# Single-residue changes in a minibinder against ribosomal protein bS20

The starting design was a 68-residue minibinder with two helices, and it sat in no reliably predicted position on its target. That target was small ribosomal subunit protein bS20 from Bacteria candidate phyla. Binding was never measured; every structure and outcome here was computed.

Target sequence: MPITRSAKKKMRGDARKRAINLRQRTVAKKALKSARQNPAVEVNRLAQKALDKAVKAHAIHRNKAARLKSRLMRKRSN

Starting binder sequence: SYLARRIRDRQQTVRILRAAIRELQRMRRASSSRQLIRIIDITMDLISGIIVDVQAEIGRLQVALANQ

Predicted starting complex, target first:
């Protein structure tokens, strides 16, 4: 008997983990492609996404996020 | 429980923020532009500060959950 009930359950769990990992890799590949084309834009997008997530998590007040967004939007060019 | 859900949601936020840091580090390694590297470093500093704030909130929620 090459496959037991426990082995079948593990195989299903491993397939789900592989599917989740593939999705995450696809998202990472798309972000990397976008970053190669528009590096400064992608950096700003990642920062804006991070600030929005922190507000939704109630980790920072929306007024602090607004100040950080304003600082981020100020030009960093020399 | 409500507190446990809030903790899990904030833990997911930390994972997303750490993923953003990893992408920025990859972009930094691939960049030869001093200006772009400066922008990346400033952005990583901002996100790192946010991670600290979210982790502090998780800690407060974990204490609250333990006191239920």

Each step made one change to the running best, which at first was the starting design.

## Step 1: p.Val54Leu

Status of p.Val54Leu: predicted affinity diminished versus the running best. Leucine lengthened this helix 2 side chain by one carbon and moved its branch away from the backbone. Neither version had a dependable placement on the target, so contacts could not explain the loss. Val54 stayed.

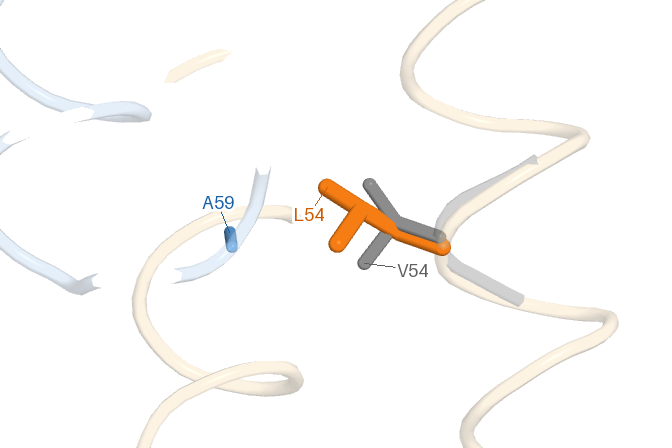
The p.Val54Leu change near target Ala59, with the old binder laid onto the new pose, the old side chain gray, the new one orange and target residues blue. Dashes in these pictures mark polar contacts in a single prediction; the text counts only contacts that most of the models share.

## Step 2: p.Leu24Ile

The p.Leu24Ile change in the binder weakened predicted binding to the target. Isoleucine kept the size and hydrophobicity of this helix 1 residue but branched closer to the backbone, which helices generally tolerate less well. With both poses uncertain, that remained only a possible cause. Leu24 was kept.

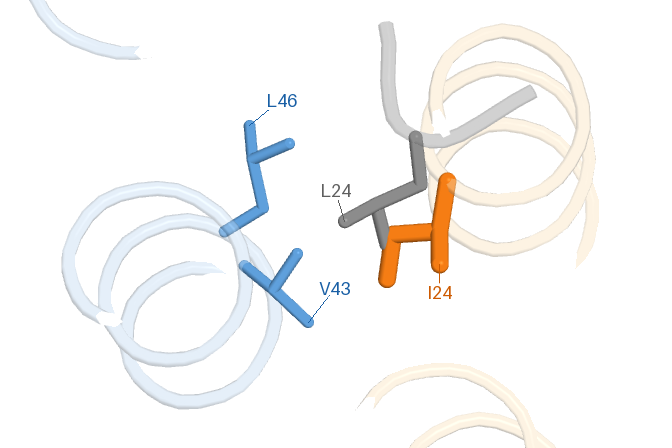
The p.Leu24Ile change with target Val43 and Leu46.

## Step 3: p.Met27Gln

Binding-wise, the p.Met27Gln variant was predicted to be impaired. A hydrophobic thioether late in helix 1 gave way to a polar amide of similar length. Lost hydrophobic surface may have mattered, but neither design docked clearly enough to tell. The change was dropped.

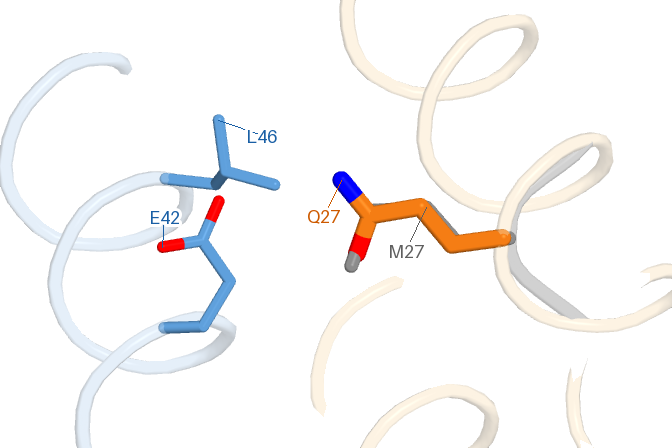
The p.Met27Gln change with target Glu42 and Leu46, the old binder laid onto the new pose.

## Step 4: p.Leu17Phe

With p.Leu17Phe, the design was predicted to be a poorer binder than the running best. This helix 1 position stayed hydrophobic but took on a larger, rigid ring. The binder's location was unresolved before and after, leaving no structural explanation. Leu17 remained.

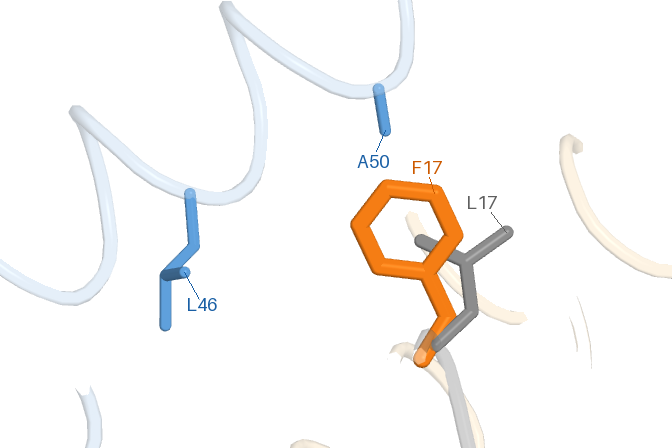
The p.Leu17Phe change with target Leu46 and Ala50, the old binder superposed on the new pose.

## Step 5: p.Ile16Val

Status of p.Ile16Val: computed affinity fell below that of the running best. Valine trimmed one carbon from this helix 1 side chain, offering less nonpolar surface and no new chemistry. There were no trustworthy contacts to compare, and the change was discarded.

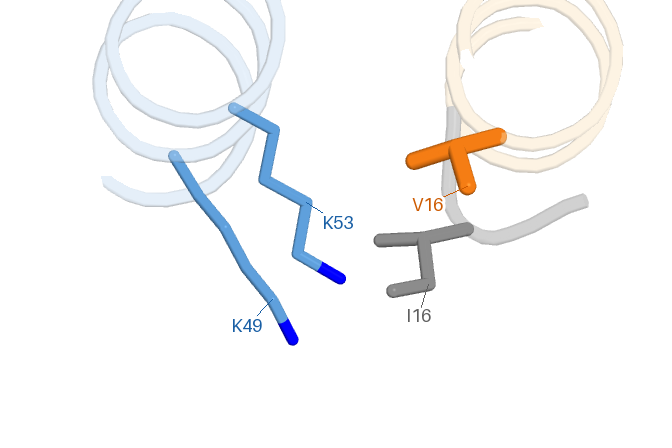
The p.Ile16Val change with target Lys49 and Lys53.

## Step 6: p.Ile47Phe

In helix 2 of the binder, p.Ile47Phe weakened modelled binding. An aromatic ring replaced a compact aliphatic group, but the added bulk did not settle the binder onto the target, and the cause of the decline was unclear. The starting design remained the running best.

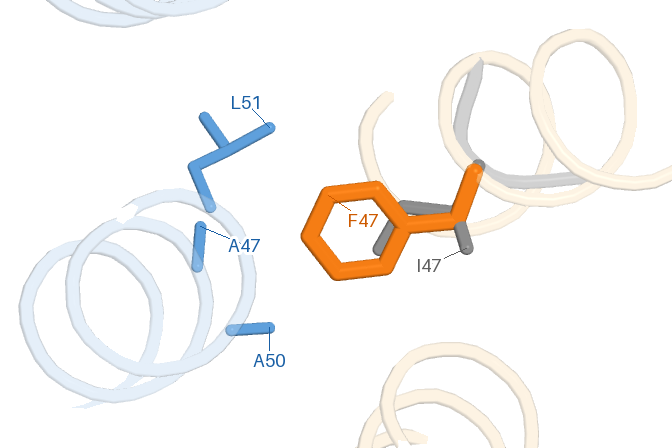
The p.Ile47Phe change with target Ala47, Ala50 and Leu51, the old binder laid onto the new pose.

## Step 7: p.Glu23Arg

Binding-wise, the p.Glu23Arg variant was predicted to be improved. With this charge reversal in helix 1, the binder took up a well-defined pose. Its Arg23 formed a salt bridge with target Glu42 and packed against target Leu46, although it also lay near the positive charge of target Arg45.

The original glutamate had plausibly been repelled by target Glu42, so the gain could have come from removing that charge, adding the salt bridge, or both. The change was carried forward.

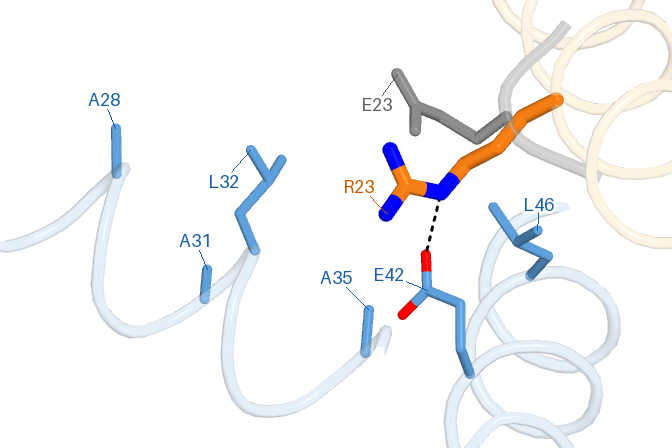
The p.Glu23Arg change with target residues including Leu32, Glu42 and Leu46.

## Step 8: p.Leu17Ser

With p.Leu17Ser, the design was predicted to be a far poorer binder than the running best. Binder Leu17 had rested on target Ala50, and with a small, polar serine there the pose became uncertain. Since phenylalanine had also fared worse, this alanine patch seemed to need a hydrophobic partner of about leucine's size and shape. Leu17 stayed.

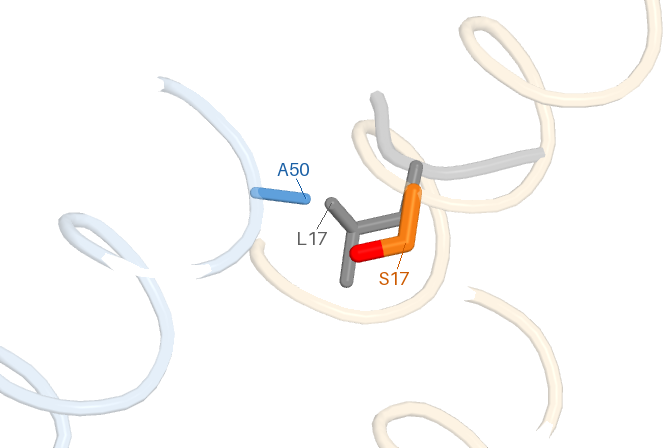
The p.Leu17Ser change with target Ala50.

## Step 9: p.Ile39Met

Status of p.Ile39Met: predicted affinity improved over the running best. In binder helix 2, Ile39 had touched target Val43 and Arg76, whereas Met39 lay against target Ala40. Elsewhere, binder Ile16 gained contact with target Lys53. A flexible, unbranched side chain may have let the helices seat more comfortably. Met39 joined the running best.

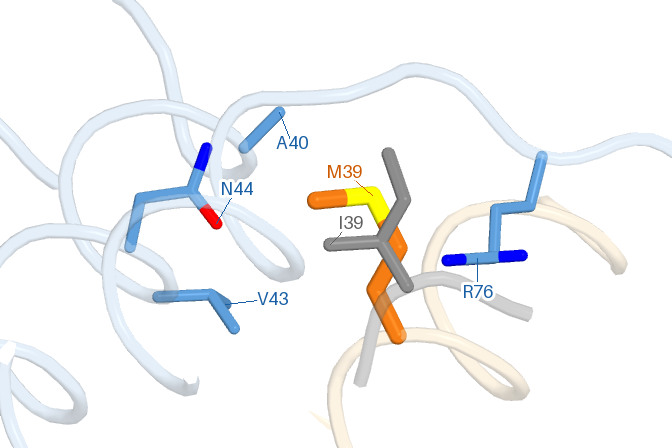
The p.Ile39Met change with target Ala40, Val43, Asn44 and Arg76.

## Step 10: p.Met39Gln

The p.Met39Gln change in the binder left predicted binding about as it was. Glutamine kept the contact with target Ala40, added a hydrogen bond to its backbone and reached target Val43, as did binder Met27.

The cost of partly burying an amide may have offset these additions. Both unbranched residues served here, suggesting that shape mattered more than polarity. Met39 was retained.

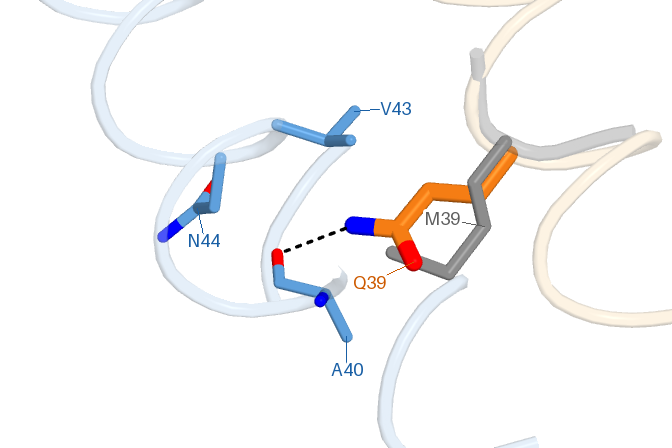
The p.Met39Gln change with target Ala40, Val43 and Asn44.

## Step 11: p.Ile40Tyr

Binding-wise, the p.Ile40Tyr variant was predicted to be severely impaired. Ile40, in binder helix 2, had made a hydrophobic contact with target Val43, and the tyrosine variant could no longer be placed reliably. A large ring with a polar tip probably did not fit where the aliphatic side chains had met. Ile40 was kept.

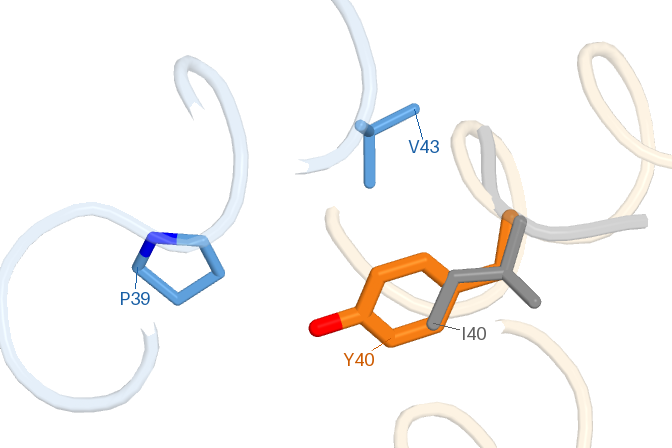
The p.Ile40Tyr change with target Pro39 and Val43.

## Step 12: p.Arg10Phe

With p.Arg10Phe, the design was modelled as a much poorer binder than the running best. Arg10, in binder helix 1, had touched target Ala57 and hydrogen-bonded to its backbone. Phenylalanine spread across target Ala57, His58 and Ala59 but could not make that bond, and binder Thr13 lost contact with target Lys53.

Backbone carbonyls at a helix end often need a donor, and broader packing was apparently no substitute. The change was dropped.

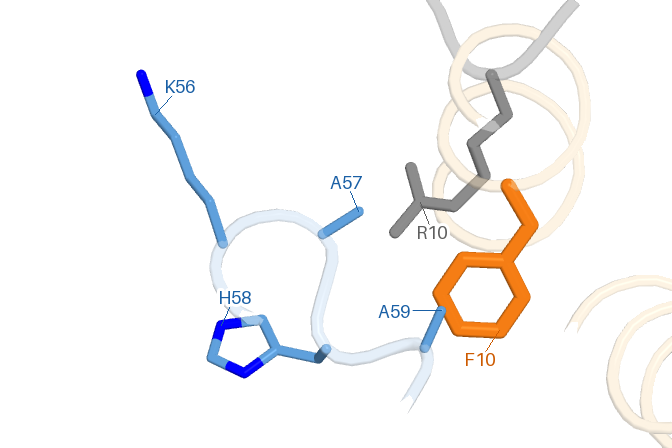
The p.Arg10Phe change with target Lys56, Ala57, His58 and Ala59.

## Step 13: p.Val54Phe

Status of p.Val54Phe: predicted affinity diminished versus the running best. Binder Val54 had sat against target Ala57 and Ala59; the ring kept both contacts and also reached target Ala54. The contacts alone did not explain the decline, but leucine had also lost here, suggesting that a small side chain allowed a better approach to these alanines. Val54 remained.

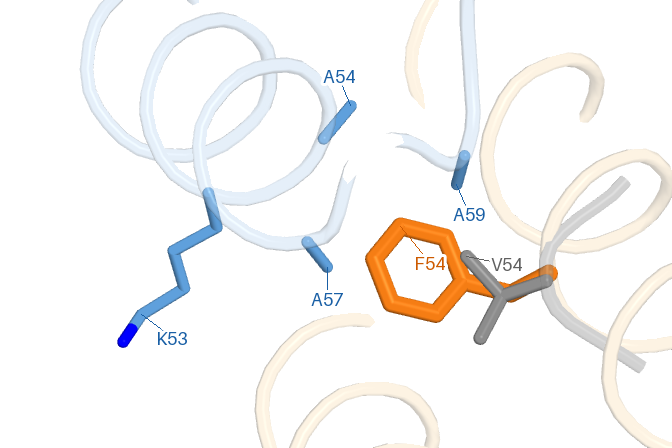
The p.Val54Phe change with target Lys53, Ala54, Ala57 and Ala59.

## Step 14: p.Ile16Glu

In helix 1 of the binder, p.Ile16Glu strengthened predicted binding. Isoleucine had simply leaned on target Lys53, while glutamate kept that packing and added a salt bridge. Binder Thr13 lost its contact with the same lysine.

Glutamate could complement both the lysine's hydrocarbon stem and its charged tip, which probably gave it an advantage over isoleucine and the shorter valine. Glu16 was carried forward.

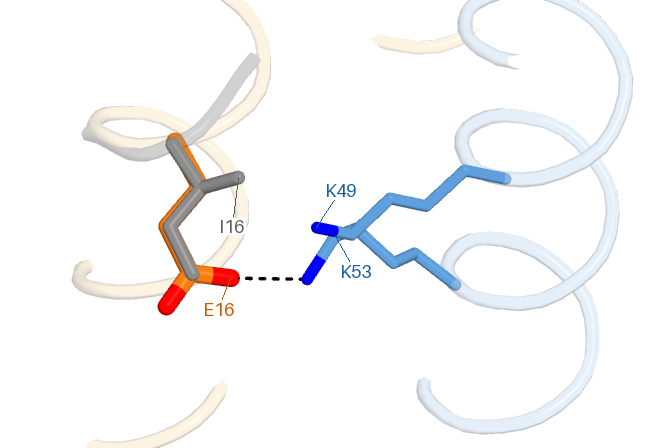
The p.Ile16Glu change with target Lys49 and Lys53.

## Step 15: p.Arg10Asn

Binding-wise, the p.Arg10Asn variant was computed to be improved. Asparagine preserved both the packing on target Ala57 and the hydrogen bond to its backbone. One helical turn away, binder Arg6 gained hydrogen bonds to that backbone and to target His58, and also packed against the histidine.

A shorter, neutral donor may have made room for Arg6 while keeping the bond that phenylalanine had lost. Asn10 entered the running best.

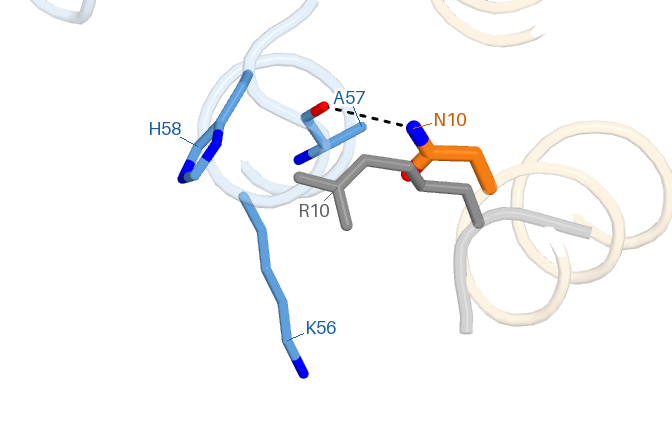
The p.Arg10Asn change with target Lys56, Ala57 and His58.

## Step 16: p.Leu36Lys

With p.Leu36Lys, the design was expected to be a far poorer binder than the running best. Leu36, early in binder helix 2, had covered target Pro39 and Ala40, but lysine touched only the proline. Reduced packing and a charge beside a nonpolar patch were plausible causes. Leu36 stayed.

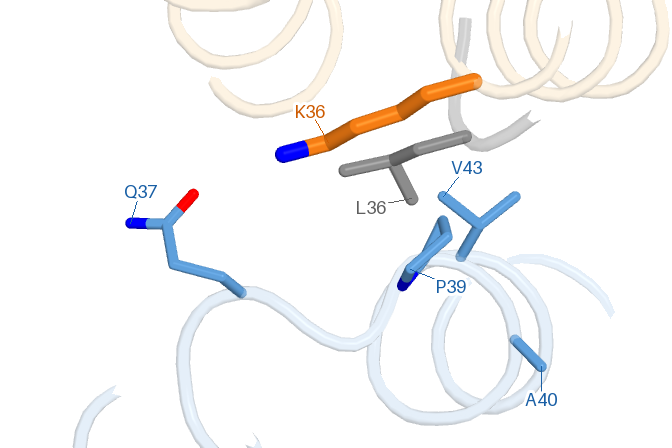
The p.Leu36Lys change with target Gln37, Pro39, Ala40 and Val43.

## Step 17: p.Leu24Phe

Status of p.Leu24Phe: predicted affinity fell far below that of the running best. Binder Leu24 had nestled against target Val43 and Leu46, and phenylalanine left the complex without a dependable arrangement. Together with the earlier loss for isoleucine, this suggested a site that selected for leucine's shape as well as its hydrophobicity. The change was discarded.

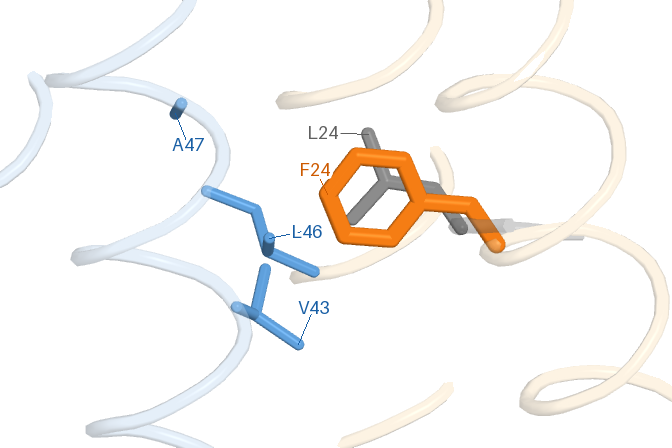
The p.Leu24Phe change with target Val43, Leu46 and Ala47.

## Step 18: p.Ile50Leu

In helix 2 of the binder, p.Ile50Leu strengthened modelled binding. Leucine kept isoleucine's contacts with target Ala50, Leu51 and Ala54 and also reached Ile60 in a target loop. Moving the branch outward probably filled this hydrophobic patch better at no extra volume, and leucine's preference for helices may have helped. Leu50 was carried forward.

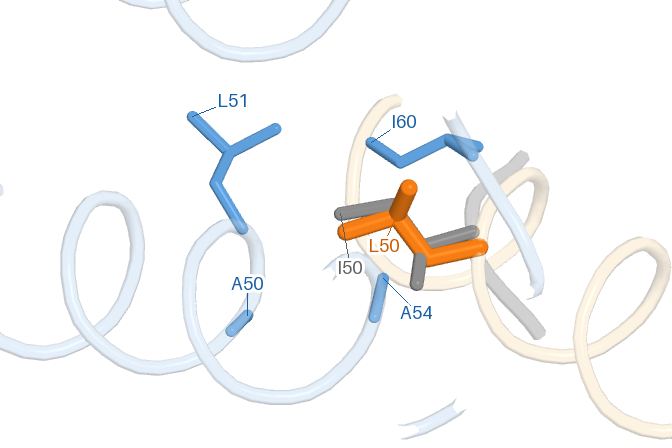
The p.Ile50Leu change with target Ala50, Leu51, Ala54 and Ile60.

## Step 19: p.Arg23Gln

With p.Arg23Gln, the design was predicted to bind on par with the running best. Glutamine stayed against target Leu46 and gave up both the packing and the salt bridge with target Glu42, but it also removed the like-charge pairing with target Arg45.

These effects may have cancelled, which suggested that the gain in step 7 owed much to removing glutamate. Arg23 was retained.

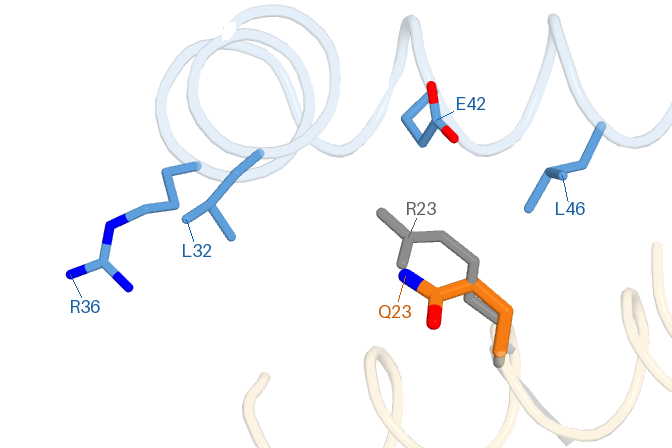
The p.Arg23Gln change with target Leu32, Arg36, Glu42 and Leu46.

## The overall best design

The best design came from step 18 and carried p.Arg10Asn/p.Ile16Glu/p.Glu23Arg/p.Ile39Met/p.Ile50Leu. It ranked far above the start, and its interface was predicted with confidence.

Final binder sequence: SYLARRIRDNQQTVRELRAAIRRLQRMRRASSSRQLIRMIDITMDLISGLIVDVQAEIGRLQVALANQ

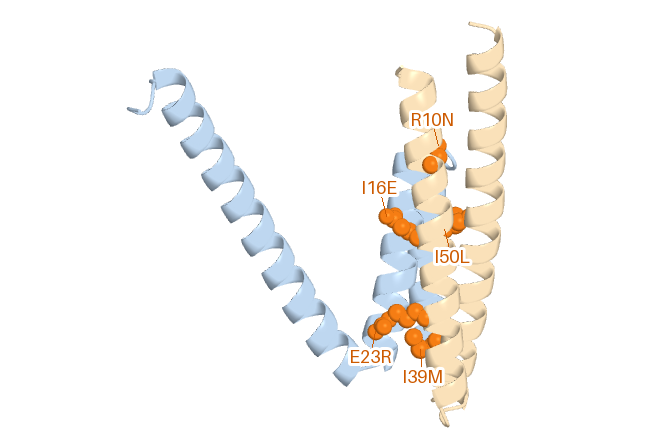
The whole final complex, with the target pale blue, the binder pale orange and the side chains that differ from the start as orange spheres.

## What this target wants from a binder

The predictions favored an aliphatic core laid along the target surface from Pro39 to Ile60. At one end, binder Leu24, Met27, Leu36 and Ile40 together covered target Pro39, Ala40, Val43 and Leu46. In the middle, binder Leu17 and Ile47 met target Ala50. Farther along, binder Leu50 reached target Leu51 and Ile60, while the small binder Val54 sat against target Ala57 and Ala59. Binder position 39 did best with a flexible, unbranched side chain, either methionine or glutamine.

Around that core, the predictions favored polar residues matched to their neighbors: glutamate at binder position 16 for target Lys53, and arginine or glutamine at binder position 23 near target Glu42. A short hydrogen-bond donor at binder position 10 suited the backbone of target Ala57, with binder Arg6 also engaging target His58.

The predictions disfavored an acidic residue at binder position 23, the polar or charged replacements tried at 17, 27 and 36, and larger side chains at 54. Every aromatic replacement tried, at binder positions 10, 17, 24, 40, 47 and 54, lowered predicted binding, even where the ring touched more of the target.